# Tuning a helical minibinder against a head decoration protein

The starting design was a 93-residue helical minibinder, modelled against strands and loops of a Hyphomicrobiales head decoration protein.

Target: MTTLNEGRHPGEAVMTEANGNRSRESLTIAAEQTIEANTILAKRAVAADVVATPSAAVGNTASAGTVAMGTPPVTSKVKDGRYKGIAVTATTVSWEDPDGKEIGVSTHGTEFSKGGVKFTITAGGSANVAGDEFYIDVAADAEDFEHIAYAVADGLPIGGIAIYPATTGASETAKIAAIVRDAEVNGHCIAWPAGITAAQKADATQELAAIGIIVRN

Starting binder: SRRGEFRRLGDLLGLSPEEFEEYLREALADDEDDLSPDELAIAVFIFMRKAARGSPKRKRYFEIFLAYVRKHGAENFDMEAFLRELREQIRRQ

On binder helix 3, Ile42, Phe45 and Ile46 covered target Ile86, Val88, Ser94 and Glu102. Binder Arg49 and Arg53 formed salt bridges with target Glu96. On helix 4, Leu66, Val69 and Arg70 rested against the target loop around Ala130.

All structures and effects of swaps here were computed, with none measured.

## 1. Arg49Asp/Lys50Arg/Leu66Arg

The binder with Arg49Asp/Lys50Arg/Leu66Arg was a far weaker predicted hit than the running best, still the starting design. No reliable pose emerged. Besides pairing with target Glu96, Arg49 had hydrogen-bonded to the backbone of target Lys84 and Ser94. Aspartate cannot donate those bonds and would probably repel Glu96, though the other swaps may also have hurt.

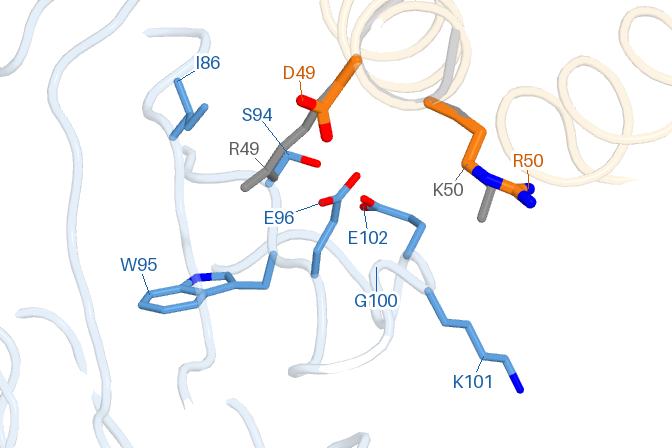
Arg49Asp/Lys50Arg overlaid on the earlier pose near target Ser94, Glu96 and Gly100, with old side chains gray, new ones orange and target residues blue. In every panel, a dashed line is a polar contact in that particular model; the text goes by what most predictions agree on, which may be fewer bonds.

## 2. Phe45Gln/Phe62Leu/Leu66Val

Mutant Phe45Gln/Phe62Leu/Leu66Val was predicted to lower affinity. Gln45 hydrogen-bonded to the target Ile86 backbone but gave up phenylalanine's packing there. Leu62 lost a faint Ile86 contact, and Val66 only grazed target Ala130 and Gly131. Binder Ile42 gained contacts while Arg53 lost its salt bridge. Smaller side chains may have left the interface underfilled.

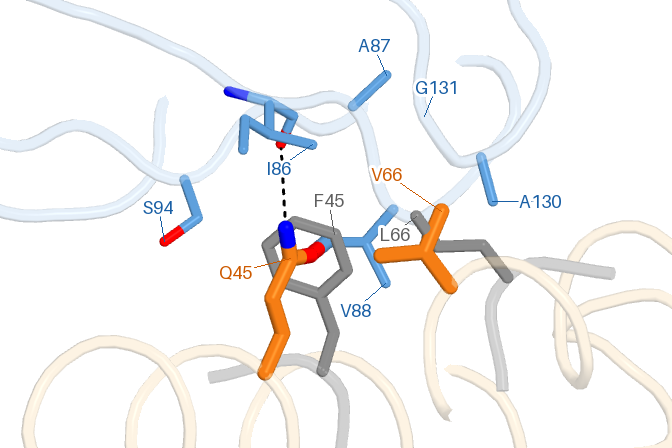
Phe45Gln/Leu66Val beside target Ile86, Val88, Ser94 and Ala130.

## 3. Ile42Leu/Lys50Arg

Predicted binding after Ile42Leu/Lys50Arg was much weaker, and the placement became uncertain. Ile42 had leaned on target Val88, while Lys50 only brushed target Glu96 and Gly100. Both swaps were conservative, and these contacts don't explain so large a drop.

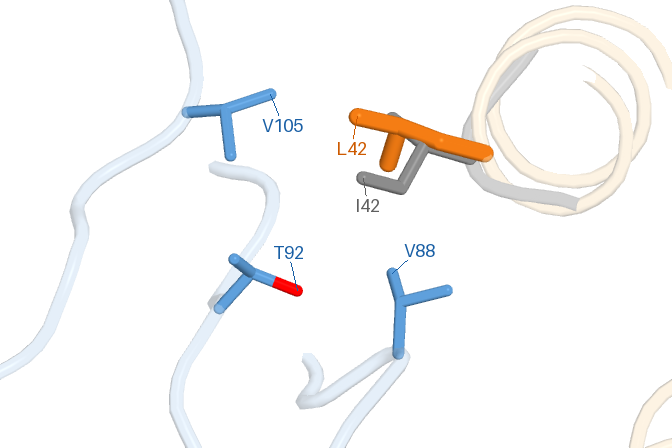
Ile42Leu near target Val88, Thr92 and Val105.

## 4. Ile42Leu/Arg70Gln

Modelled binding under Ile42Leu/Arg70Gln was badly impaired, with no dependable docking. Arg70 had hydrogen-bonded to the target Ala130 backbone, which the shorter glutamine might not reach. The recurrence of Ile42Leu made it a suspect too, perhaps because its branching fit differently against target Val88.

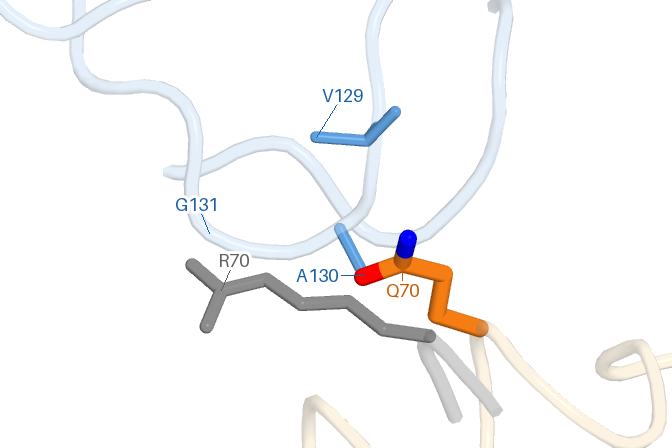
Arg70Gln beside target Val129, Ala130 and Gly131.

## 5. Glu26Lys/Leu66Ile

What Glu26Lys/Leu66Ile did, basically, was leave predicted binding as it was. Lys26, on helix 2, lost a marginal contact with target Glu102, and Ile66 only skimmed target Ala130 and Gly131. Binder Ile46 and Arg70 lost some packing, but Ile42 reached target Thr89 and Thr92, and Arg70 paired with target Asp132. These shifts may have cancelled out, and the starting design stayed.

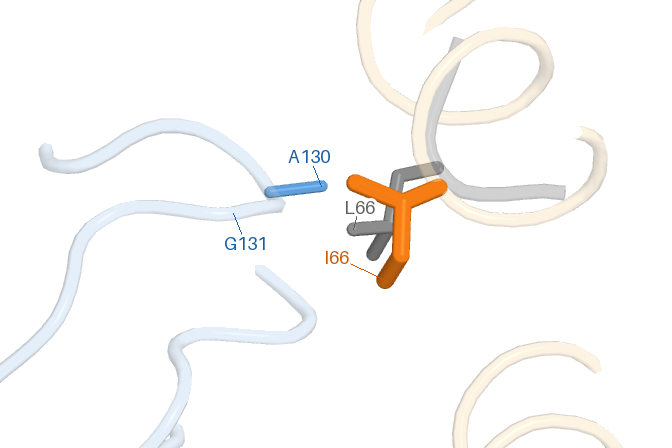
Leu66Ile next to target Ala130 and Gly131.

## 6. Arg49Lys/Leu66Tyr

The Arg49Lys/Leu66Tyr binder was a weaker predicted hit and lacked a settled pose. Lysine kept the charge but lacked arginine's broad guanidinium group, suited to bridging target Glu96 and the backbone at once. Tyr66 also brought a hydroxyl toward target Ala130, so either swap could be responsible.

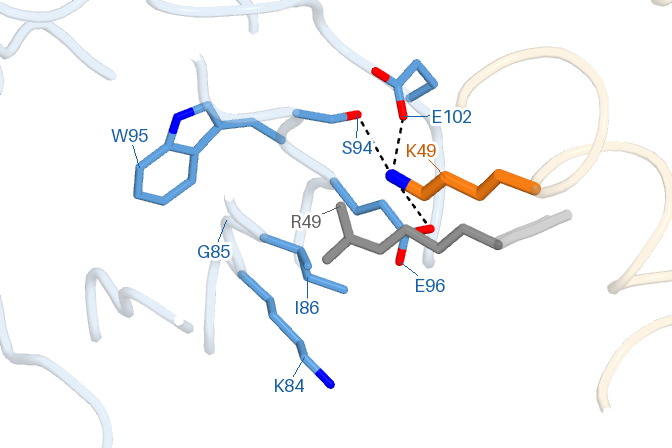
Arg49Lys among target Lys84, Ile86, Ser94 and Glu96.

## 7. Asp38Arg/Arg49Glu/Lys50Glu

Mutant Asp38Arg/Arg49Glu/Lys50Glu came out as affinity-lowering in the prediction, without a trustworthy arrangement. Asp38 had been peripheral, just reaching target Thr89. The likelier trouble was exchanging positive side chains for acids beside target Glu96.

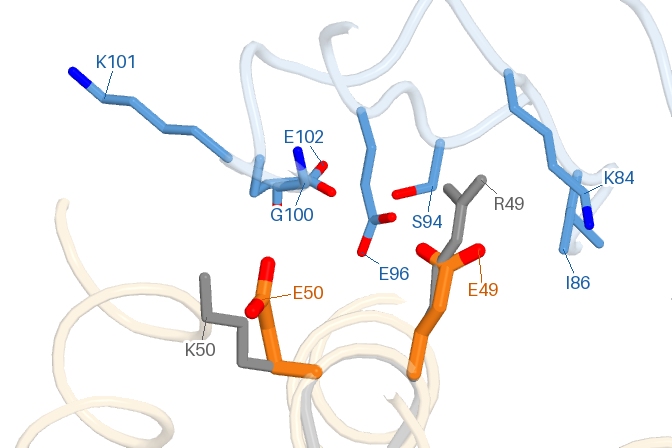
Arg49Glu/Lys50Glu overlaid on the earlier pose near target Glu96, Gly100 and Glu102.

## 8. Ile46Thr/Arg70Lys

Binding after Ile46Thr/Arg70Lys was predicted to be weaker, and the complex was poorly defined. Threonine offered less nonpolar surface than Ile46 had laid against target Glu102. Lysine may also have been a poor substitute for Arg70 at the target Ala130 backbone.

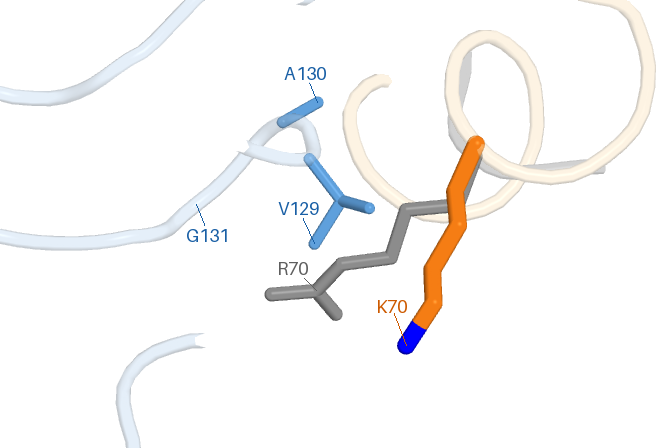
Arg70Lys by target Val129, Ala130 and Gly131.

## 9. Phe45His/Leu66Phe

Predicted binding under Phe45His/Leu66Phe was greatly improved, and this became the running best. His45 kept phenylalanine's contacts with target Ile86, Val88 and Ser94. Its smaller, polar ring may have suited that partly polar strand surface. Phe66 retained target Ala130 and Gly131 and also reached Ile86. This mutant alone couldn't divide the credit.

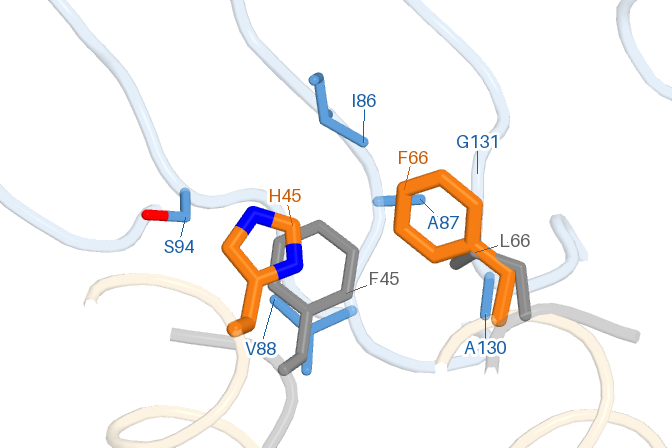
Phe45His/Leu66Phe against target Ile86, Val88, Ser94 and Ala130.

## 10. Arg53His/Phe66Arg/Val69Glu

Arg53His/Phe66Arg/Val69Glu basically cut predicted binding sharply, leaving no convincing pose. Arg53, in a binder loop, had engaged target Glu96 and the Gly100 backbone. Short, mostly neutral histidine was unlikely to do both. The other swaps put charges where nonpolar side chains had covered target Ala130.

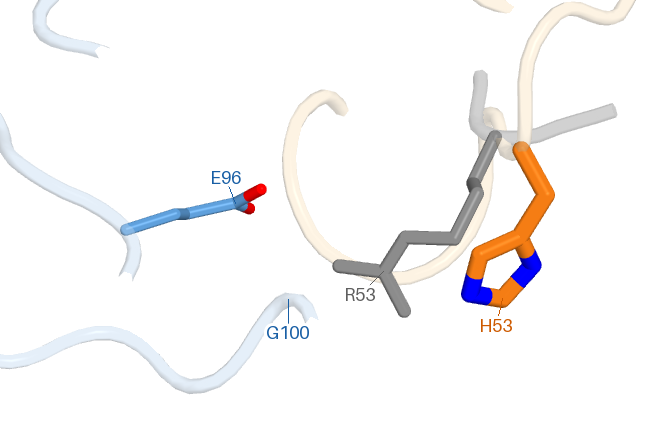
Arg53His overlaid on the earlier pose near target Glu96 and Gly100.

## 11. Tyr61Leu/Phe66Leu

The binder with Tyr61Leu/Phe66Leu was a comparable predicted hit to the running best, which stayed. Neither residue at position 61 made steady target contact. Leu66 lost target Ile86 but kept Ala130 and Gly131. That pointed to His45 as the main source of the earlier gain, unless Leu61 was compensating.

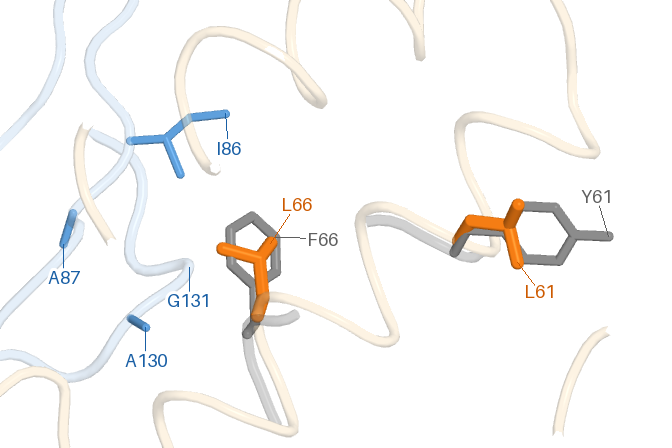
Tyr61Leu/Phe66Leu with target Ile86, Ala130 and Gly131.

## 12. Ile46Ala/Arg53Lys/Phe66Ile

Mutant Ile46Ala/Arg53Lys/Phe66Ile was computed to be strongly affinity-lowering, with its position unresolved. Ile66 had been tolerated in mutant 5, so suspicion fell more on the other swaps. Alanine removed most of the side chain facing target Glu102, and lysine may not have spanned target Glu96 and Gly100.

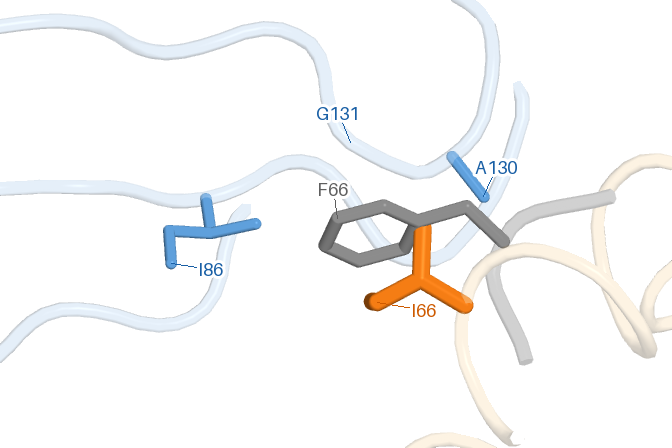
Phe66Ile near target Ile86, Ala130 and Gly131.

## 13. Glu22His/Val69Gly/Arg70Ile

Expected binding after Glu22His/Val69Gly/Arg70Ile was far weaker, and no clear binding mode appeared. Glu22 had hardly reached target Gln206. More plausibly, the grip on target Ala130 suffered: glycine removed a side chain and could loosen helix 4, while isoleucine's side chain could not hydrogen-bond.

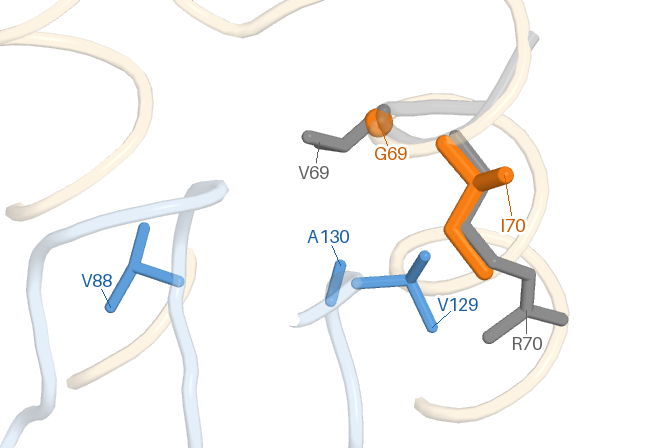
Val69Gly/Arg70Ile overlaid on the earlier pose near target Val88, Val129 and Ala130.

## 14. Ile42Trp/Arg70Ile

Computed binding under Ile42Trp/Arg70Ile was severely impaired, with the docking left in doubt. Tryptophan may have been too bulky for the spot beside target Val88. Ile70 again gave up arginine's ability to bond to the target Ala130 backbone.

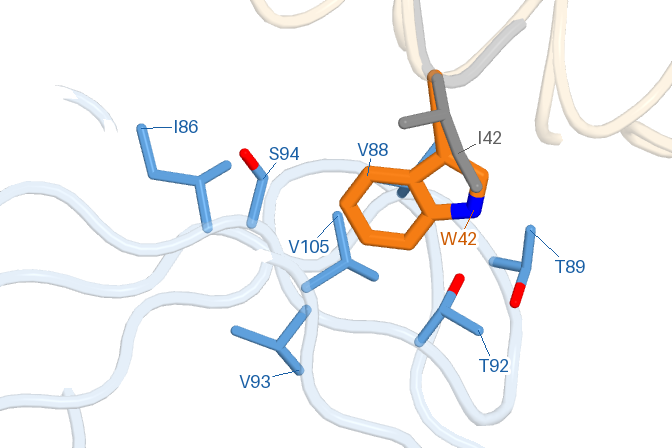
Ile42Trp overlaid on the earlier pose among target Val88, Thr92 and Val105.

## 15. Glu22Asp/Ala41Leu/Lys59Gln

What Glu22Asp/Ala41Leu/Lys59Gln did was boost predicted binding, making it the running best. Ala41 had scarcely reached target Val88, whereas Leu41 nestled against it, taking over from binder Ile42. Binder Glu26 also gained a hydrogen bond to the target Glu102 backbone. Asp22 and Gln59 made no lasting target contact, so Leu41 was the likeliest contributor, though never tested alone.

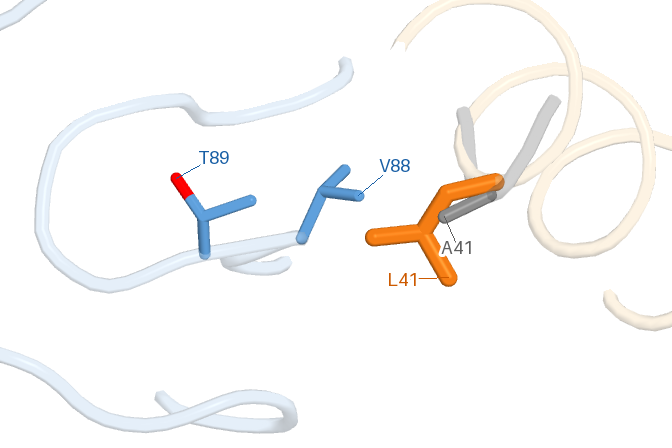
Ala41Leu beside target Val88 and Thr89.

## 16. His45Met/Val69Thr

The His45Met/Val69Thr binder was a much weaker predicted hit than the running best. Met45 still met target Ile86 and Val88, adding Ser94, and Thr69 still met target Ala130, so contacts alone don't explain it. Losing the ring or placing a hydroxyl against Ala130 might have mattered.

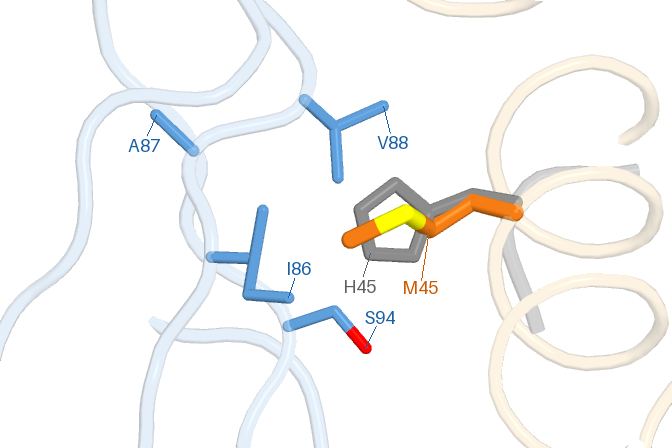
His45Met against target Ile86, Val88 and Ser94.

## 17. Ile46His/Arg49Phe/Lys50Ile

Mutant Ile46His/Arg49Phe/Lys50Ile was predicted to lower affinity steeply and had no credible pose. Phe49 could make neither arginine's salt bridge nor its hydrogen bonds. Ile50 could not keep the bond Lys50 had by then formed to the target Gly100 backbone, and His46 changed the surface facing target Glu102.

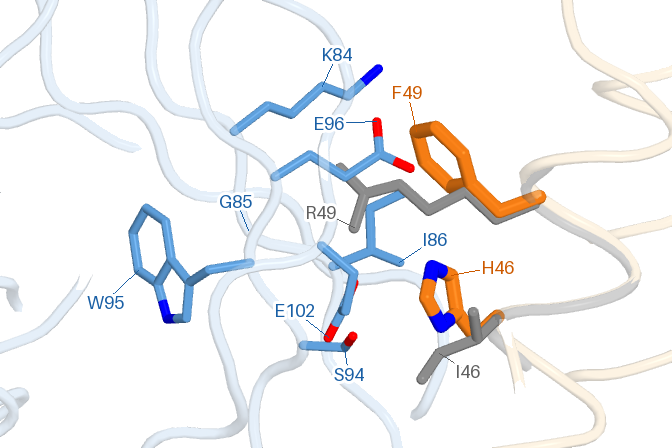
Ile46His/Arg49Phe overlaid on the earlier pose near target Ser94, Glu96 and Glu102.

## What this target wants

The overall best was mutant 15, carrying Glu22Asp/Ala41Leu/Phe45His/Lys59Gln/Leu66Phe. Its predicted binding was far better than the start's, with a confidently modelled interface.

Final binder: SRRGEFRRLGDLLGLSPEEFEDYLREALADDEDDLSPDELLIAVHIFMRKAARGSPKRQRYFEIFFAYVRKHGAENFDMEAFLRELREQIRRQ

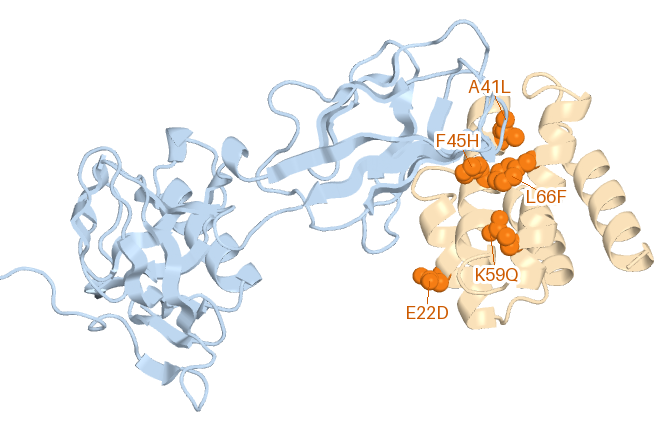
The final complex, with the target pale blue, the binder pale orange and side chains differing from the start as orange spheres.

Since swaps always came in groups, individual preferences remain inferences. The predictions favored binder Arg49 and Arg53 at target Glu96, and Arg70 at the Ala130 backbone. Every mutant replacing one fared worse, even with lysine.

Over target Ile86 and Val88, they favored binder His45, with Leu41 alongside. Elsewhere they favored moderate nonpolar side chains: Ile42 at target Val105, Ile46 at Glu102, and Val69 at Ala130. Position 66 accepted leucine, isoleucine or phenylalanine.

The predictions argued against acids near target Glu96, charges at binder positions 66 and 69, shrinking Ile46, and replacing Ile42 or Lys50.